The binder covered the face of a cyanobacterial thioredoxin around its active-site cysteines. This surface combined an exposed tryptophan, a neighbouring patch of nonpolar side chains, and loops bordered by charged residues. The binder, a 79-residue minibinder, lay across it with two helices.

Target sequence: MSLTVDQITFNHEVLGASVPVLVNFWAPWCGVCRMVSPMLTDLQTQWQGQIKLVSINADENLKLANAYRLKNLPTVMLFDRGTLQCRFEDFQDRDDFRNAAENLQMALESLMLRQGCSA

Starting binder sequence: MSEEELKLKEEILRQRMRSELRFIRSLVREGSPDALDEAESFLMGMRAALEEVKKDMPELYREIMRAFRETMREIRRAR

Computed backbone of the complex, before any changes:
Amino acid sequence: MSLTVDQITFNHEVLGASVPVLVNFWAPWCGVCRMVSPMLTDLQTQWQGQIKLVSINADENLKLANAYRLKNLPTVMLFDRGTLQCRFEDFQDRDDFRNAAENLQMALESLMLRQGCSA
Amino acid sequence: MSEEELKLKEEILRQRMRSELRFIRSLVREGSPDALDEAESFLMGMRAALEEVKKDMPELYREIMRAFRETMREIRRAR
Repeated sequence: MSLTVDQITFNHEVLGASVPVLVNFWAPWCGVCRMVSPMLTDLQTQWQGQIKLVSINADENLKLANAYRLKNLPTVMLFDRGTLQCRFEDFQDRDDFRNAAENLQMALESLMLRQGCSA
Repeated sequence: MSEEELKLKEEILRQRMRSELRFIRSLVREGSPDALDEAESFLMGMRAALEEVKKDMPELYREIMRAFRETMREIRRAR
């Protein structure tokens, strides 16, 4: 389940989160954006409680979209401890979705191993 | 909304709809029945959104509707 976030709540819900945050920028007219949800839900299920999913309507949050130089939709971003770790955008075909899912999984594994290794 | 703000919103929407169209055309190039059905579905959603901005953004409406009609013709030819 993803939390709807806007430019008023972004700093608290994304930058202030205690776990990594997957941010999904979408718009109601964007049919392709609906292809992102299964990918992110699978990651949330796999990482159960260790990541946070948020969604942001880019059409209703223009200042936030401009701040992150959002050029196309869908755009997926991974934040950890207030810092943008990676972003995936310009999905041109179905392979780009599979590649993004694989890269997100590897990025999350790397973030979690760094935390474990410091113990 | 100021005329400047409306033009900025229109340009942003133009770029994002162009990006959506690029993905839709990749589905048309795949050409499978499922890909063509998805492409048509995505086009219909875009058309619905364009009708909401037709009055305020007539140039965007005309541009994307032209691409919509061209892409729909390509879908019909691929079927």

All complexes described here were modelled, and the binding outcomes are predictions drawn from them, not measurements. Every mutation was made in the binder, and each variant was built on and compared with the incumbent, the best design up to that point.

## Variant 1: F23K

F23, in the binder's first helix, nestled among target V32, M35, F91, Q92, D93 and F97. With lysine there, the design was far less likely to bind, by the model, and no reliable complex emerged. Lysine probably could not replace a flat aromatic ring in this largely nonpolar patch, where its charge would be costly to shield from water.

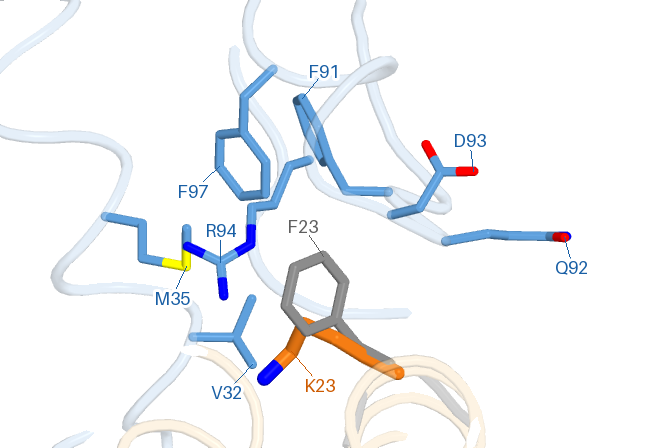
F23K laid onto the earlier design's pose near target V32, M35, F91 and F97, with the old side chain gray, the new one orange and target residues blue. The close-ups each come from a single predicted structure, whose polar contacts are dashed; the description keeps to bonds found in a majority of the models.

## Variant 2: K9N and E30L

Both sites were in the first helix, where K9 rested against target L62 and E30 formed a salt bridge with target R94. The model rated this pair less likely to bind. N9 only grazed L62, while binder L30 and L27 leaned against R94. Nonpolar contact may have been a poor substitute for a charge pair, although the shorter side chain at position 9 could also have been responsible.

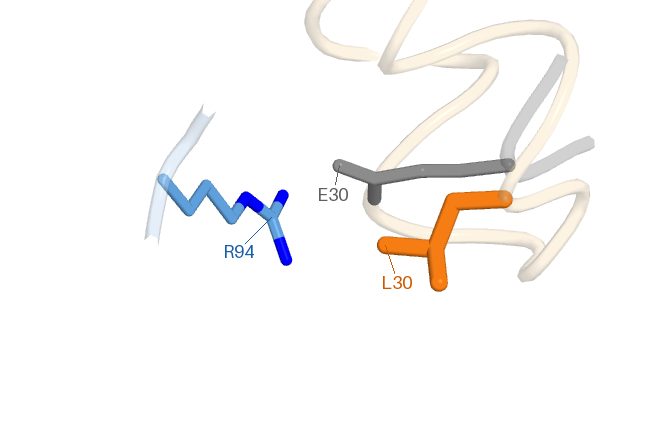
E30L beside target R94.

## Variant 3: F42W

F42, in the second helix, covered target G31, V32 and M35. Tryptophan made predicted binding far less likely, and the model could not place the binder with confidence. Since the replacement was still aromatic, size or shape was the likely problem: the double ring may not have fitted so close to the target's backbone.

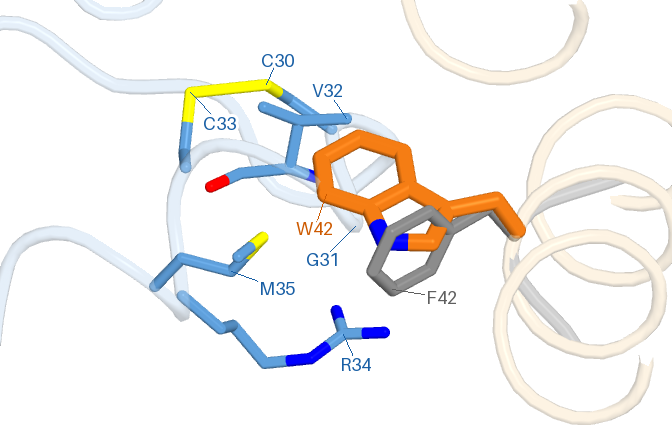
F42W laid onto the earlier design's pose, next to target G31, V32, R34 and M35.

## Variant 4: S19G

S19, in the first helix, lay against target N72. The glycine variant was about as likely to bind as the incumbent, by the model, and was not kept. G19 hardly reached N72, suggesting that the serine's contact contributed little.

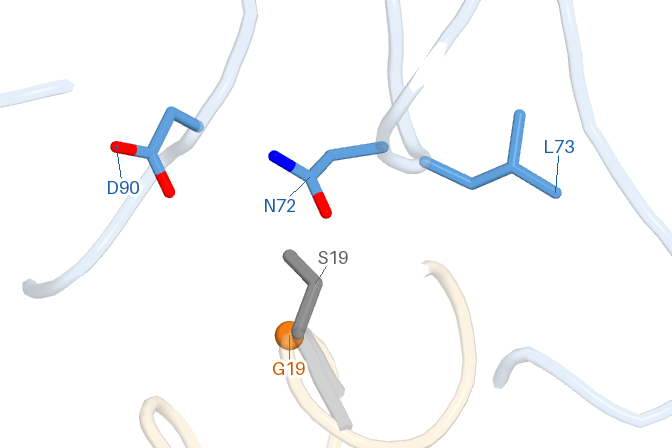
S19G with target N72, L73 and D90.

## Variant 5: A35M and G45A

These second-helix residues made only glancing contacts, A35 with target R94 and G45 with target W29. Together, the mutations left the design far less likely to bind in the prediction. There was no dependable complex to inspect. Added bulk could have crowded the interface or disturbed the binder's own packing, but neither mutation could be singled out.

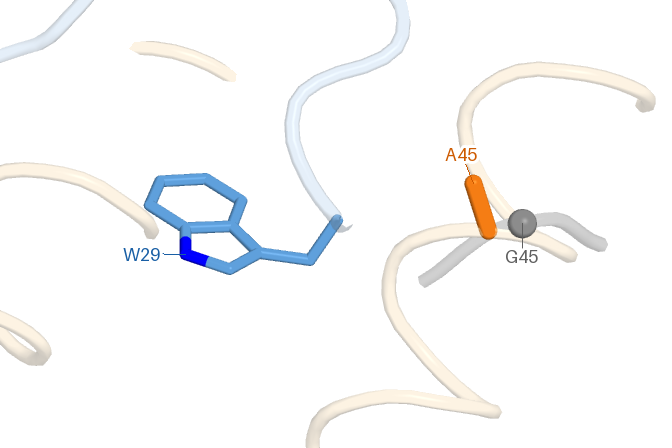
G45A near target W29.

## Variant 6: S19N and F42Y

This variant altered the serine touching target N72 and the phenylalanine over target G31, V32 and M35. By the model, it was less likely to bind. N19 still met N72, Y42 kept the ring's partners and added target R34, and binder R16 gained a hydrogen bond to the backbone of target L70. These contacts did not explain the decline, a reminder that additional contacts need not improve a design.

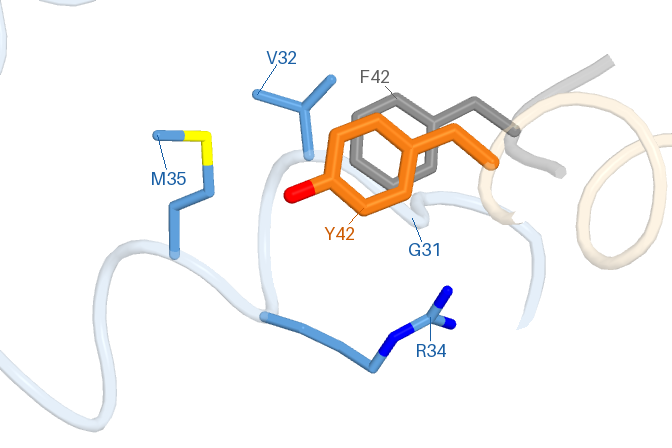
F42Y with target G31, V32, R34 and M35.

## Variant 7: I12S and E30R

I12, in the first helix, brushed target L62 and N66, while E30 paired with target R94. The modelled likelihood of binding fell sharply, and no trustworthy arrangement was found. Putting arginine opposite arginine plausibly turned attraction into repulsion, though the loss of isoleucine's bulk may have contributed.

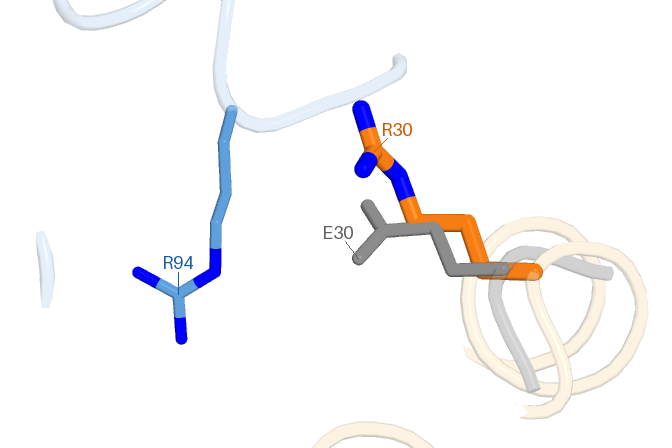
E30R and target R94.

## Variant 8: Q15R

Q15, in the first helix, just reached target K71. The arginine variant came out less likely to bind, by the model. R15 lay along K71 and hydrogen-bonded to its backbone, and binder S19 exchanged its packing against target N72 for a hydrogen bond. However, binder R16 lost its salt bridge to target D59, and binder E20 lost contact with target W29. The local gain apparently came at the expense of neighbouring interactions, so the starting design remained the incumbent.

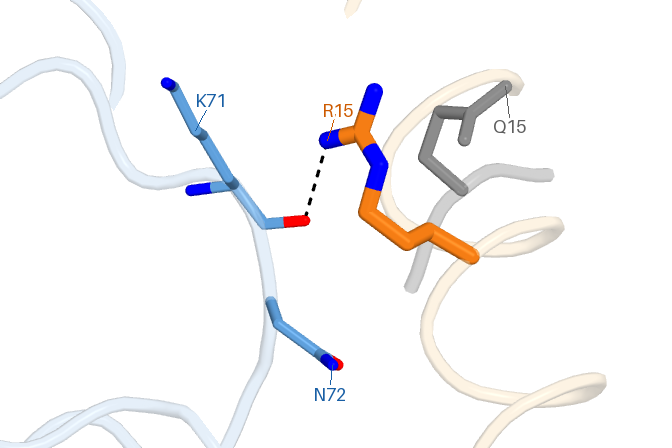
Q15R alongside target K71 and N72.

## Variant 9: E30Q and F42K

E30 supplied the charge opposite target R94, and F42 the ring over target G31, V32 and M35. This combination was far less likely to bind according to the model, which settled on no convincing complex. Glutamine could not form the salt bridge, and lysine brought a charge to a nonpolar patch near target R34. Either could have accounted for the result.

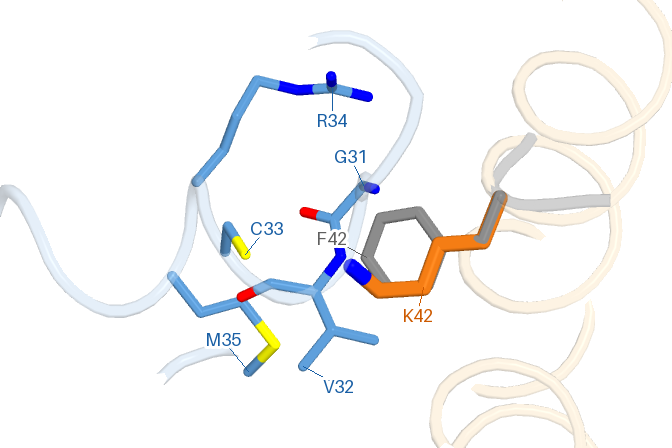
F42K laid onto the earlier design's pose, by target G31, V32, R34 and M35.

## Variant 10: Q15R and R16M

Q15 skimmed target K71, while its neighbour R16 contacted target W29, N72 and L73 and formed a salt bridge with D59. The model judged the double mutant more likely to bind, and it became the incumbent with both mutations carried forward.

R15 hydrogen-bonded to the backbone of target L70. M16 retained the contacts with W29, N72 and L73 and added L70. Because Q15R alone had hurt, R16M evidently made the difference, at least alongside R15. A flexible, uncharged side chain probably suited the tryptophan and leucines well enough to offset the missing salt bridge, and it also avoided having adjacent arginines near target K71.

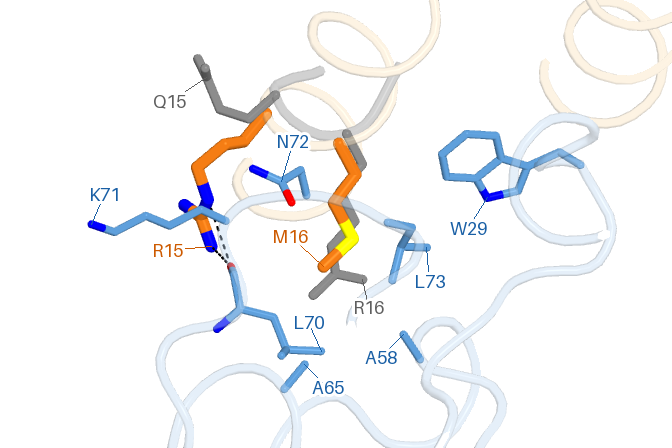
R16M and Q15R with target W29, L70, K71, N72 and L73.

## Variant 11: E20L and E30D

E20, in the first helix, contacted target W29, C30 and V32, and in the starting design it hydrogen-bonded to the backbone of G31 and V32. E30 bridged to target R94. Binding became far less likely, by the model.

L20 still touched W29 and V32 but lost C30 and the hydrogen bonds. D30 held no lasting contact with the target, and binder F42 lost target M35. Glutamate probably suited the exposed backbone NH groups at the start of the target's helix, which leucine could not satisfy, while aspartate seemed too short to reach R94. The two effects were not separated.

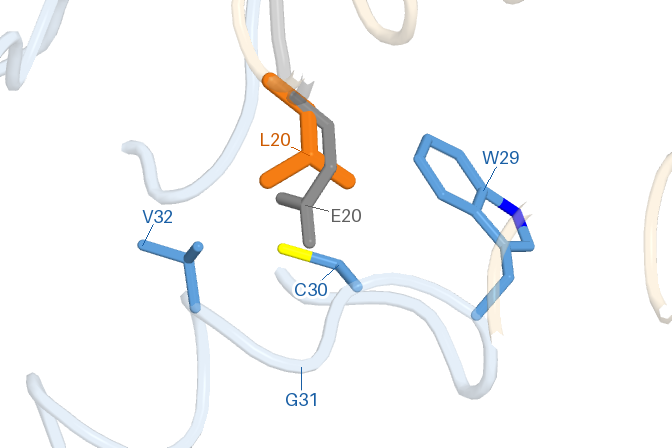
E20L against target W29, C30, G31 and V32.

## Variant 12: K9V and G45I

K9 lay against target L62, and G45 sat at the fringe of target W29. The prediction put this variant behind the incumbent as less likely to bind. V9 preserved the L62 contact, I45 met target W29 and G31, and binder R15 gained a hydrogen bond to the backbone of target K71. Nothing in those contacts accounted for the setback, although they showed that position 45 could hold a larger residue in a modelled complex.

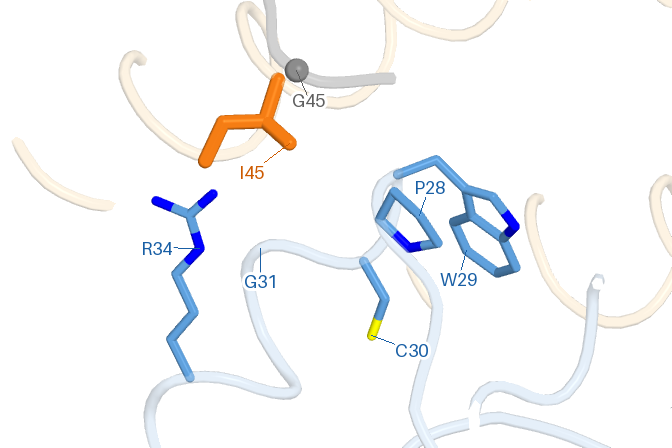
G45I near target P28, W29 and G31.

## Variant 13: F23Y and F42Y

F23 sat among target V32, M35, F91, Q92, D93 and F97, and F42 covered target G31, V32 and M35. With a hydroxyl added to each ring, the design was much less likely to bind, by the model. Both tyrosines lost M35, and Y23 also lost F91. The polar tips may have kept the rings from seating in this nonpolar patch. Y42 had retained M35 in variant 6, so that loss was not inevitable with tyrosine at position 42.

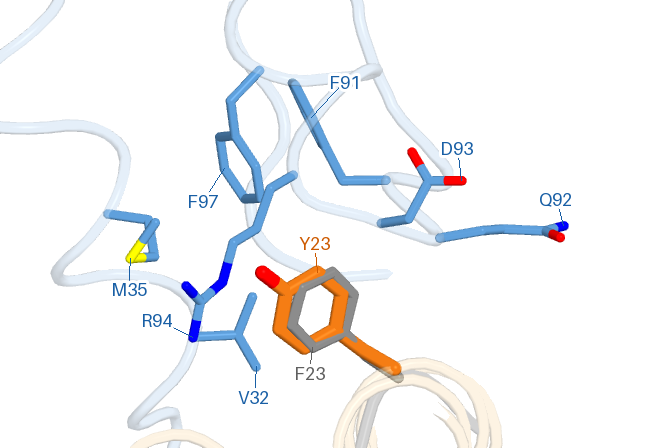
F23Y among target V32, M35, F91, Q92, D93 and F97.

## Variant 14: M46I

M46, in the second helix, touched target W29. Isoleucine made the design more likely to bind, by the model, and was carried forward in the new incumbent. I46 had the same partner, so the contacts alone did not explain the gain. A shorter, branched side chain may have offered the tryptophan a firmer surface than flexible methionine did.

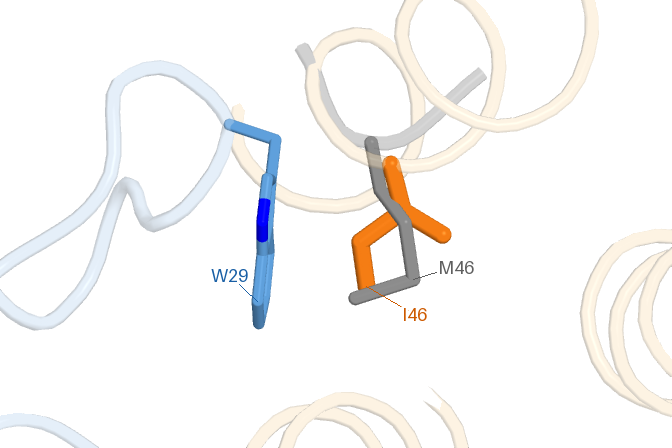
M46I beside target W29.

## Variant 15: M16E and A49K

M16 lay among target W29, L70, N72 and L73, and A49, in the second helix, also touched W29. The model found this pair far less likely to bind.

E16 kept W29 and L73 and picked up target C30, but lost L70 and N72. K49 contacted W29 and hydrogen-bonded to its backbone. Elsewhere, binder E20 lost W29, binder F23 traded target F91 for R94, and binder S26 met target D93, suggesting a shifted fit. An acid at position 16 may have been ill suited to nonpolar surroundings near target D59, but K49 could have shared the blame.

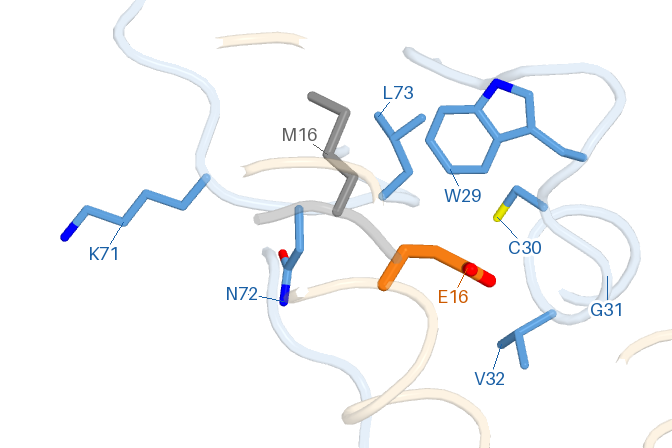
M16E with target W29, C30, K71, N72 and L73.

## Variant 16: I12H and A49E

I12 made only faint contact with target L62, A65 and N66, while A49 rested against target W29. By the model, this variant was far more likely to bind, and it became the incumbent with both mutations.

H12 settled against target A58, D59 and L62 and hydrogen-bonded to D59. Binder K9 gained a salt bridge to target E60, and binder M16 reached target K71, while binder L8 lost target N66. E49 kept the W29 contact, though its negative charge lay close to D59. Histidine's mix of ring packing and hydrogen bonding offered a plausible explanation, but neither mutation was tried alone.

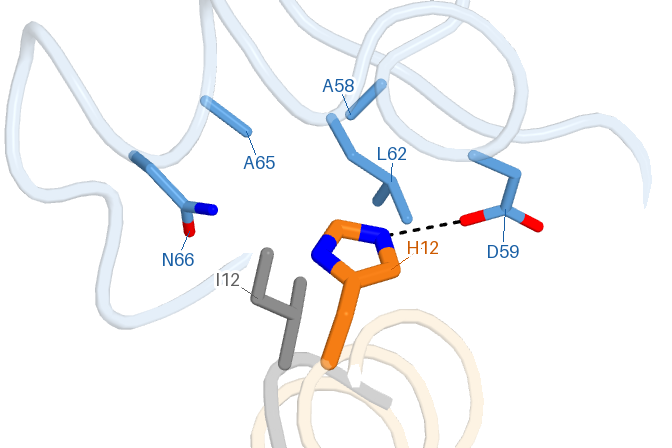
I12H with target A58, D59, L62, A65 and N66.

## The resulting design

Variant 16 was the best overall, carrying I12H, Q15R, R16M, M46I and A49E. Its modelled interface was confident, and it was predicted to be far more likely to bind than the starting design.

Final binder sequence: MSEEELKLKEEHLRRMMRSELRFIRSLVREGSPDALDEAESFLMGIRAELEEVKKDMPELYREIMRAFRETMREIRRAR

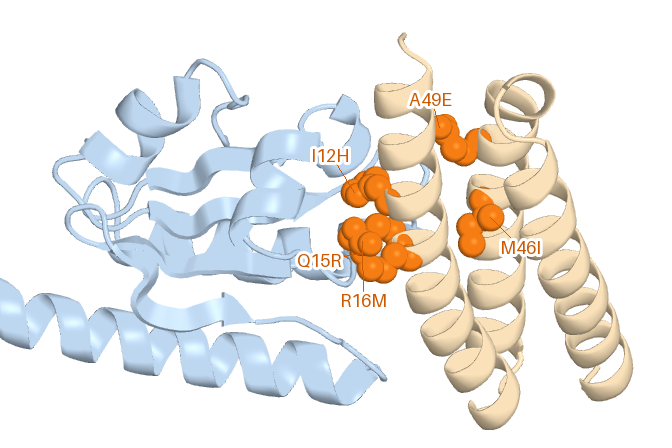
The whole final complex, with the target pale blue, the binder pale orange and the side chains that differ from the start as orange spheres.

## What the predictions favored

The predictions favored phenylalanine at binder positions 23 and 42, over target V32 and M35. Lysine at 23 and tryptophan at 42 were each very damaging alone, and every variant with tyrosine at either site fell behind. Around target W29, they favored largely nonpolar contact from binder L13, M16, M17 and I46.

The preferred polar groups had specific partners: binder E20 at the backbone of target G31, E30 and E38 at target R94, H12 at target D59, and K9 at target E60. Support for these came from contacts and paired mutations, so their individual contributions remained uncertain. Binder S19 tolerated glycine, R15 featured in a gain only alongside M16, and E49 was not shown to help by itself.

The changes to avoid, by the model, were extra bulk or polarity on the two phenylalanines, loss of the glutamates at 20 and 30, and probably an acid at 16 or added bulk at 35 and 45 together.